# Nanobody substitutions against a bacterial cupin domain

The target is a bacterial cupin type-2 domain-containing protein.

Target sequence: MKLFDLQEFAKFGSDKPFRELLFDSPNLRVLNFNFEPGQEMPVHSHPGDSEVALLILEGEGMFTGGAQDVPARAGVLQIMPVSQPHGLKAKTRLRLLVFIAPTL

Starting nanobody, numbered sequentially along the chain: QVQLVETGGGLVQAGGSLRLSCATSGFDLDDYIMGWYRQAPGKERELVASIANEDMTRYADSVKGRFTISRDNAKNTISLEMNSLKPDDTAVYYCNIIDAFGIGPSNWGQGTQVTVSS

Co-folded model of the target and the binder:
Amino acid sequence: MKLFDLQEFAKFGSDKPFRELLFDSPNLRVLNFNFEPGQEMPVHSHPGDSEVALLILEGEGMFTGGAQDVPARAGVLQIMPVSQPHGLKAKTRLRLLVFIAPTL
Amino acid sequence: QVQLVETGGGLVQAGGSLRLSCATSGFDLDDYIMGWYRQAPGKERELVASIANEDMTRYADSVKGRFTISRDNAKNTISLEMNSLKPDDTAVYYCNIIDAFGIGPSNWGQGTQVTVSS
Repeated sequence: MKLFDLQEFAKFGSDKPFRELLFDSPNLRVLNFNFEPGQEMPVHSHPGDSEVALLILEGEGMFTGGAQDVPARAGVLQIMPVSQPHGLKAKTRLRLLVFIAPTL
Repeated sequence: QVQLVETGGGLVQAGGSLRLSCATSGFDLDDYIMGWYRQAPGKERELVASIANEDMTRYADSVKGRFTISRDNAKNTISLEMNSLKPDDTAVYYCNIIDAFGIGPSNWGQGTQVTVSS
């Protein structure tokens, strides 16, 4: 059993988003990304059958990559196949938790 | 073209040290989390250490305090310093990209064999 206190990961990068790999196994990958205003996760996709979940822990922004941008705020969870284009733009300081299953 | 080449493995007695190196090309190390993995015979590949941009490192409990991951962006290398080696550390060691924003190369290299004798 692994226990993580995400308050310990409330760090931010000045040039690029802060990023940290919390957990990686064949069945599950968990990452944390934190954004300053204006930083973004560019729209991208991955080959394969895995699914990705994006959970906003704090802040506001927009989920990108679909037909329309979708508001992203604390408590919002987006889930899609990794092959579907996905991205994120931060409007405020934003903390993001990412799950991928199974691991690519 | 992304390439990852592992070197530095070998045969060492228990208690000894080795330094592994991962030569990278075709991408910017600051854009990715990099990891060292190992695979012992009959076991699944496991992450032993990771390093993110600037300074953030994590280690598997089994190697914490004995292994140190580092990177040198000017030389495009990721290193794993392994101290106090145990027979249980015997495995093929691989480096690879770990990033949810983009799949780095899905190809695993040949790796580098580490054998720790008692």

All structures and binding outcomes here are computed predictions, and none has been tested experimentally.

## CDR3 and CDR1

Round 1 changes the nanobody's Gly102 to Pro, at a CDR3 position that only grazes target His46. Computed binding stays level. Proline rests against target His44, Ser45 and His46 without evident benefit, so the starting design remains the template, the best design so far.

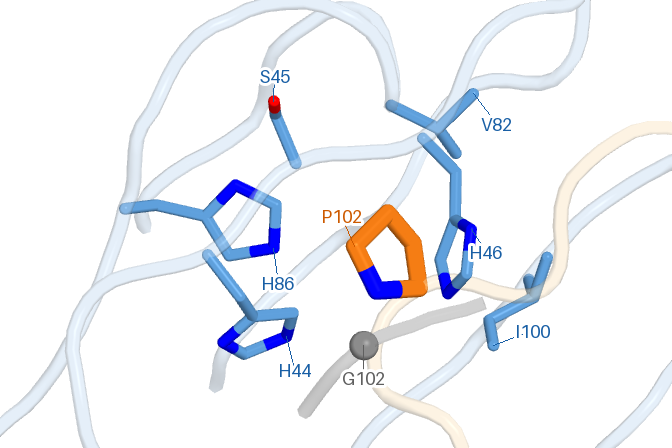
Gly102 to Pro near target His44, Ser45 and His46, with the old binder overlaid on the new pose (old side chain gray, new orange, target residues blue). Throughout, dashed lines are the polar contacts of just the one model drawn; the description keeps to bonds found in a majority of the models.

Round 2 combines Asp31 to Asn and Ile33 to Phe in CDR1. Asp31 forms a salt bridge with target Lys16 and a backbone hydrogen bond to Arg19, while Ile33 lies against target Arg19, Glu20 and Leu21. The pair is expected neither to help nor to hurt. Asparagine hydrogen-bonds to Lys16 and phenylalanine covers the same strand, suggesting some latitude in charge and size here.

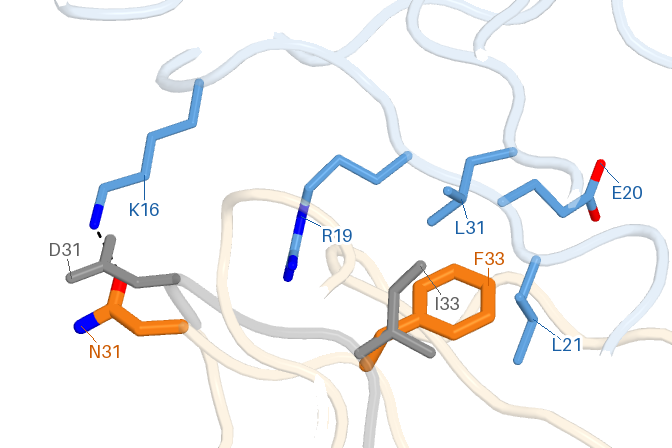
Asp31 to Asn and Ile33 to Phe, with target Lys16, Arg19, Glu20 and Leu21.

In round 3, Ile103 to Pro replaces a CDR3 side chain resting on target His46. Predicted affinity hardly moves. Proline scarcely reaches the histidine, so that contact may be dispensable, although a new salt bridge from nanobody Asp30 to target Lys16 could compensate.

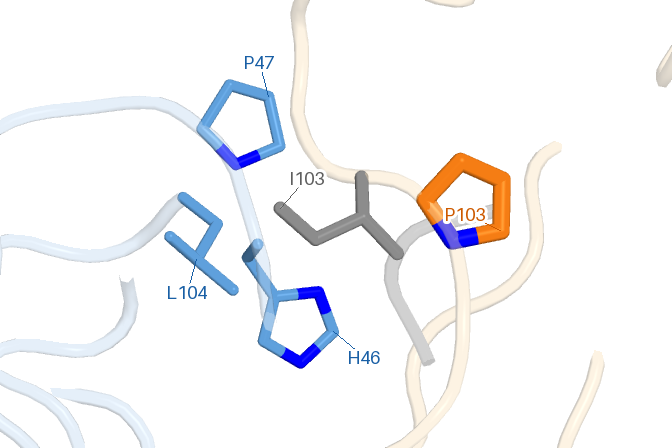
Ile103 to Pro, with target His46, Pro47 and Leu104.

Round 4 tests Asp28 to Gln, at another CDR1 salt bridge to target Lys16. The prediction is about even. Glutamine makes no lasting target contact, which suggests the bridge contributes little.

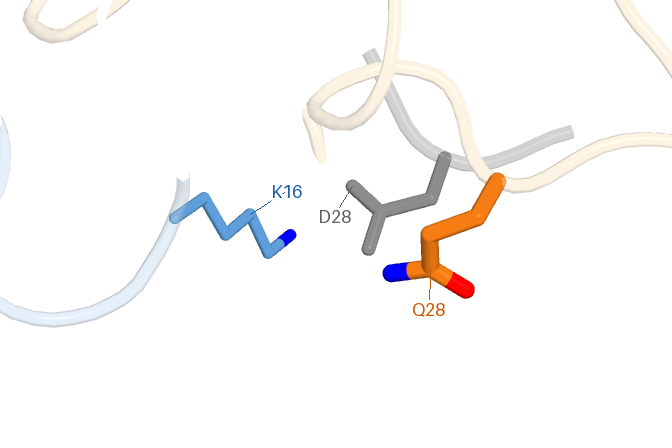
Asp28 to Gln, with target Lys16.

Round 5 pairs Asp31 to Tyr with Asp99 to Ser in CDR3. These aspartates form salt bridges with target Lys16 and Arg19, respectively. Computed binding goes down, and the variant cannot be placed reliably. Removing both acids from a basic patch may be responsible, but tyrosine's bulk could also matter.

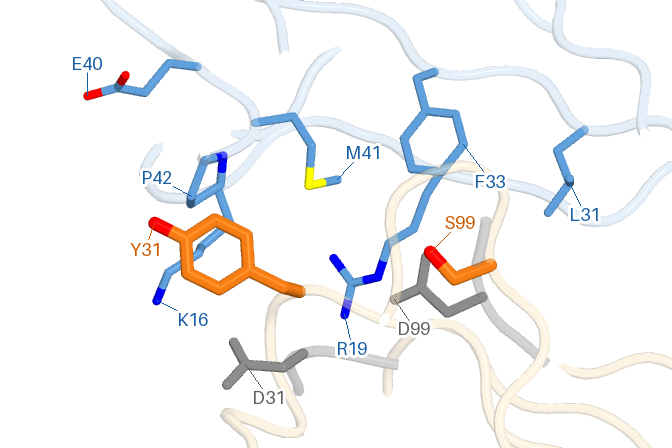
Asp31 to Tyr and Asp99 to Ser, with target residues including Lys16 and Arg19.

## CDR2 and CDR3 along the target strands

Round 6 changes Asn53 to Lys, where CDR2 lightly brushes target Lys16, Pro17 and Arg19. The substitution is expected to reduce affinity sharply. The model settles on no dependable binding orientation, though a long, positive side chain plausibly fits poorly beside two basic residues.

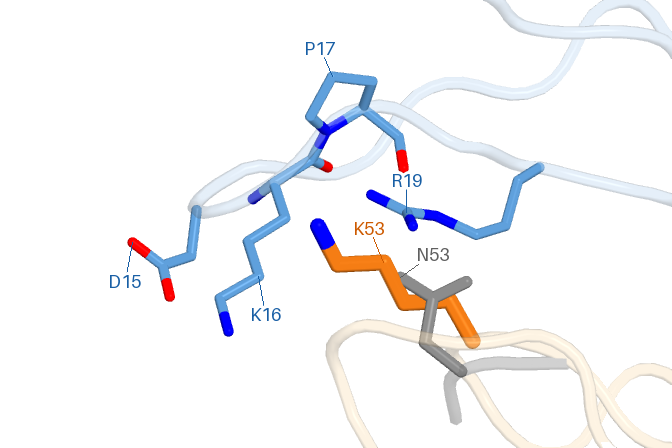
Asn53 to Lys, overlaid on the earlier design's pose, with target Lys16, Pro17 and Arg19.

Round 7 introduces Met56 to Ser in CDR2 and Ile98 to Leu in CDR3. Met56 touches target Lys11 and Phe18, and Ile98 touches target Leu21. This variant comes out far ahead in the prediction and becomes the template. Ser56 retains Phe18, while Leu98 reaches Arg29 as well as Leu21. Nanobody Ser50, Arg58 and Gly104 gain contacts with target Leu21, Leu22 and Leu104, respectively. Less bulk at 56 and different branching at 98 may seat the nanobody better, but neither substitution can be credited alone.

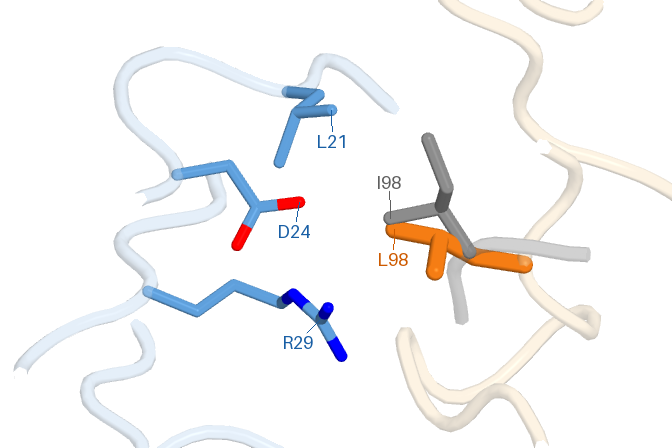
Ile98 to Leu, with target Leu21, Asp24 and Arg29.

Round 8 tries Ile103 to Arg, where isoleucine now contacts target His46 and Leu104. No appreciable change in binding is predicted. Arginine keeps His46 and hydrogen-bonds to the backbone of target Ser45. As with proline, the position appears permissive.

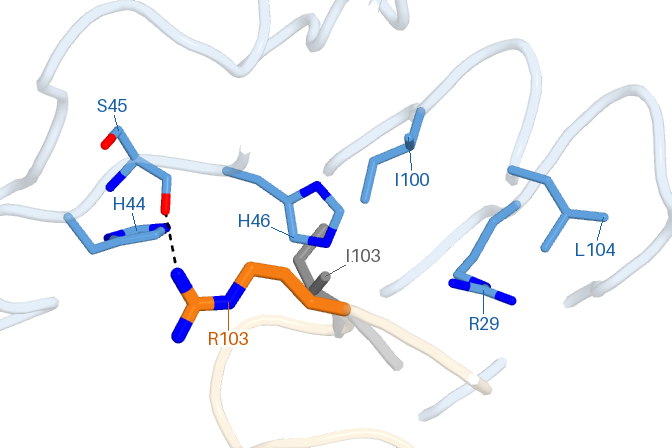
Ile103 to Arg, with target Ser45, His46 and Leu104.

Round 9 combines Ser50 to Tyr in CDR2 with Leu98 to Lys. Both original residues touch target Leu21, and Leu98 also meets Arg29. The pair is predicted to diminish binding. Tyrosine hydrogen-bonds to target Glu20 and the Leu21 backbone. Lysine forms a salt bridge with target Asp24, but leaves Leu21 and sits near the like-charged Arg29. Repulsion, lost hydrophobic contact or crowding by tyrosine could outweigh the new bonds.

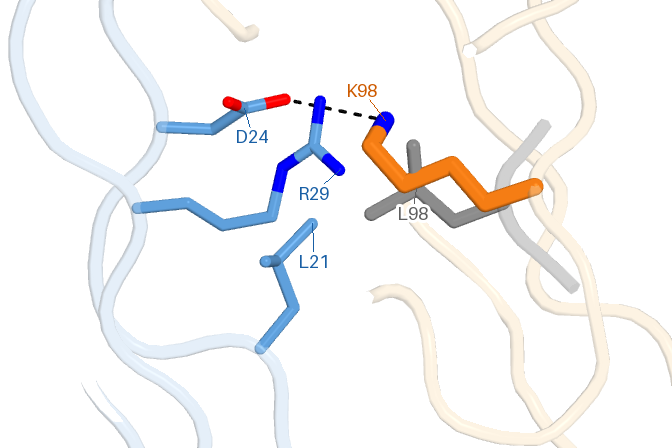
Leu98 to Lys, with target Leu21, Asp24 and Arg29.

## The tip of CDR3

Round 10 substitutes Gly102 to Gln. In this template, the glycine backbone hydrogen-bonds to target Arg29. Computed binding goes down steeply. Glutamine lies against target His44 instead, the nanobody shifts, and CDR2 loses contacts with target Gly13, Phe18 and Leu21. A long side chain may not fit this arrangement; the compact proline was tolerated, though on the earlier template.

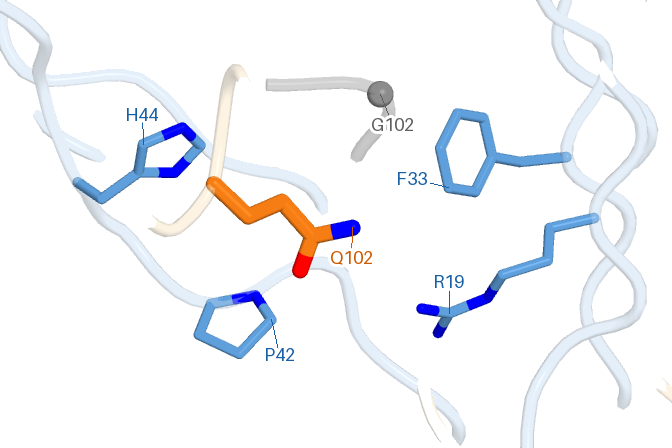
Gly102 to Gln, with the old binder overlaid on the new pose, near target Phe33, Pro42 and His44.

In round 11, Phe101 to Tyr modifies a ring that sits against target Met41, Pro42 and His44. Expected affinity is much the same. Tyrosine preserves these contacts, suggesting that the ring serves the site and the hydroxyl adds little.

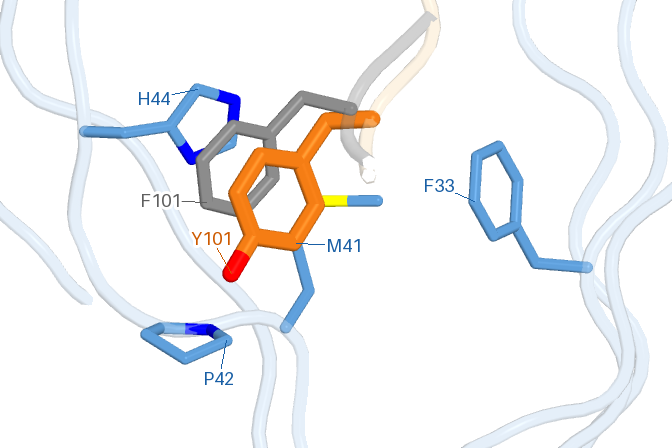
Phe101 to Tyr, with target Met41, Pro42 and His44.

## CDR2 and CDR1 around target Phe18

Round 12 changes Asn53 to Glu. The asparagine now hydrogen-bonds to the backbone of target Pro17 and Arg19, and to the Arg19 side chain. The substitution is expected to hurt binding. Glutamate gains a salt bridge with Arg19 but loses the Pro17 bond, and nanobody Arg58 loses close contact with target Glu20 and Leu22. Since both charges fare poorly, the site probably suits a short, neutral amide that can donate and accept hydrogen bonds.

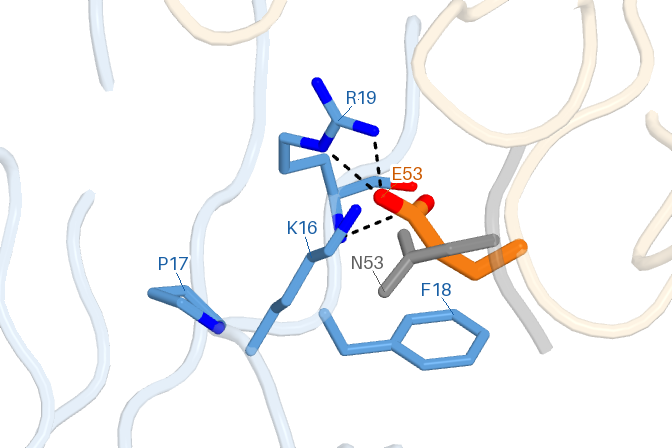
Asn53 to Glu, with target Pro17, Phe18 and Arg19.

Round 13 pairs Ile33 to Leu with Ser56 to Arg. Ile33 touches target Arg19 and Leu21, and Ser56 touches target Phe18. The variant comes out behind in the prediction. Arginine adds a salt bridge to target Glu20 and a hydrogen bond to the Arg19 backbone, but nanobody positions 33 and 50 both lose their packing against Leu21. Renewed bulk at 56 may displace CDR2, though leucine could share responsibility.

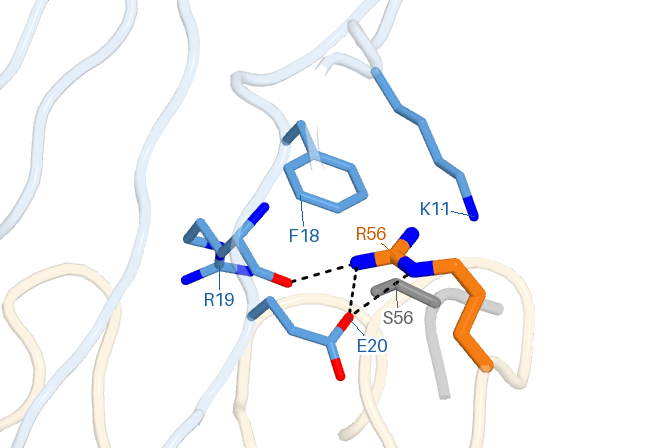
Ser56 to Arg, with target Phe18, Arg19 and Glu20.

Round 14 combines Asp31 to Thr with Glu54 to Tyr. Asp31 binds target Lys16 and Arg19, while Glu54 in CDR2 rests on target Gly13 and Phe18. Computed binding holds steady. Threonine hydrogen-bonds to both former partners, and tyrosine adds bonds to the backbone of target Asp15 and Lys16. Losing the salt bridges at 31 and between nanobody Arg58 and target Glu20 may offset these gains.

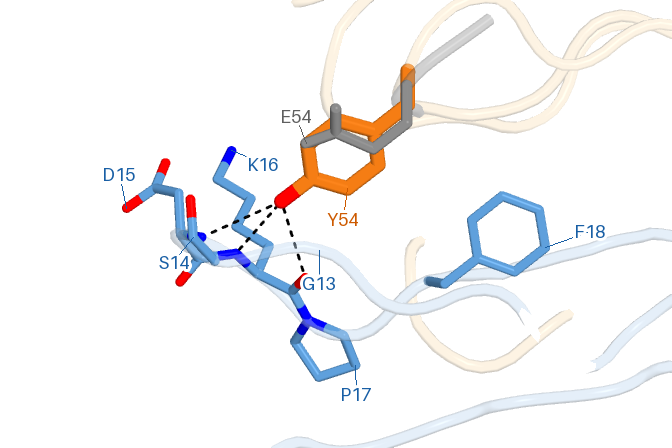
Glu54 to Tyr, with target Gly13, Asp15, Lys16 and Phe18.

Round 15 makes the substitution Ala52 to Ser, at a CDR2 residue touching target Arg19. It is predicted to boost binding, and the variant becomes the template. Serine contacts target Phe18 and Glu20, nanobody Asp31 gains a salt bridge with Arg19, and Ile33 regains Glu20. Serine shows no hydrogen bond of its own to the target, so the benefit may come from a small adjustment in fit.

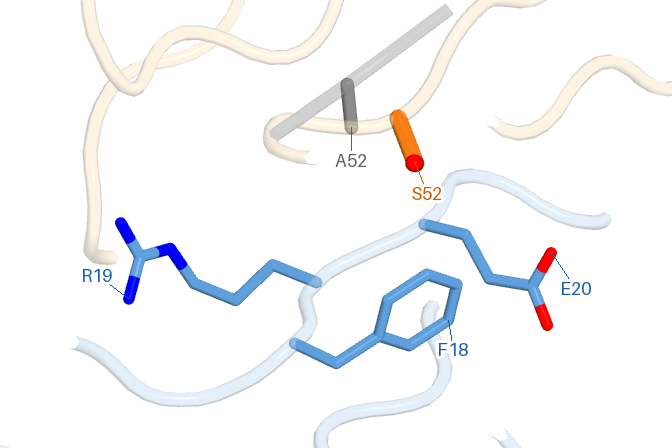
Ala52 to Ser, with target Phe18, Arg19 and Glu20.

Round 16 joins Ser50 to Leu with Ser56 to Arg. Ser50 hydrogen-bonds to the backbone of target Leu21, while Ser56 hydrogen-bonds to target Lys11 and touches Phe18. Predicted affinity falls substantially. Leucine touches Leu21 but lacks the hydrogen bond. Arginine again pairs with target Glu20, yet approaches the positive Lys11, and nanobody Ser52 loses Phe18 and Glu20. Crowding and repulsion are plausible causes, although neither substitution is isolated.

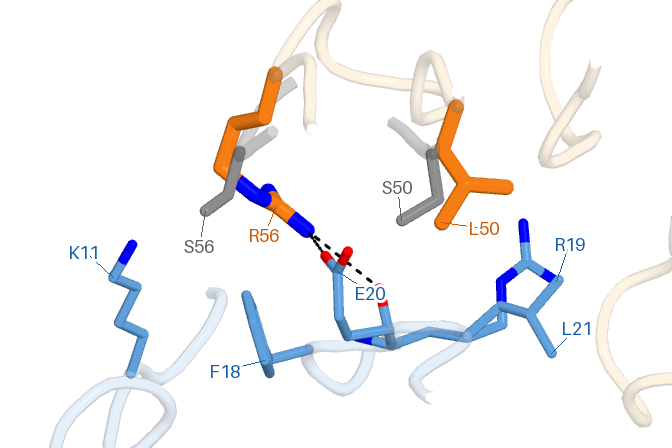
Ser50 to Leu and Ser56 to Arg, with target Lys11, Phe18, Glu20 and Leu21.

## The interface as a whole

The best design comes from round 15 and carries Ala52 to Ser, Met56 to Ser and Ile98 to Leu. Its interface is modelled with confidence, and its predicted binding is far above that of the starting nanobody.

Final sequence: QVQLVETGGGLVQAGGSLRLSCATSGFDLDDYIMGWYRQAPGKERELVASISNEDSTRYADSVKGRFTISRDNAKNTISLEMNSLKPDDTAVYYCNILDAFGIGPSNWGQGTQVTVSS

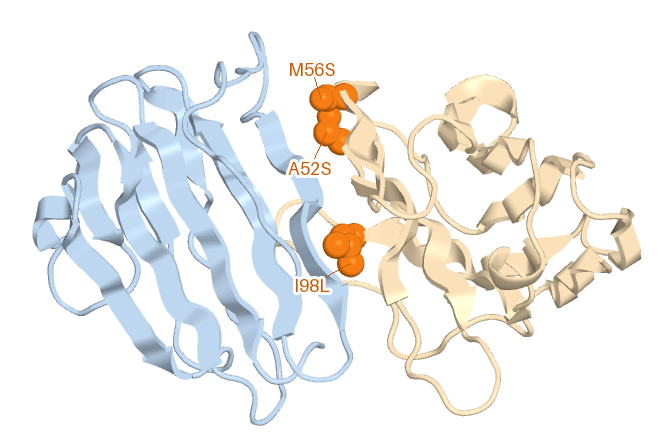
The final complex, with the target pale blue, the binder pale orange and side chains that differ from the start as orange spheres.

The predictions favor a close fit along the target strand from Phe18 to Asp24. In CDR2, this means small polar residues at 50, 52 and 56, with Asn53 bonding to the target backbone. Hydrophobic Ile33, Leu47 and Leu98 cover target Leu21, while nanobody Arg58 and Tyr37 pair with target Glu20 and Asp24; positions 37, 47 and 58 were not varied. CDR3 extends the interface with an aromatic ring at 101 against target Met41, Pro42 and His44, and with the Gly102 backbone bonded to target Arg29.

Nanobody positions 28, 54 and 103 appear tolerant, and 31 accepts small polar residues. The predictions disfavor lysine or glutamate at 53 and glutamine at 102. On evidence from paired substitutions only, they also disfavor bulk at 50 or 56, lysine at 98, and tyrosine at 31 combined with loss of Asp99. Preserving the close fit appears to matter more than adding a salt bridge.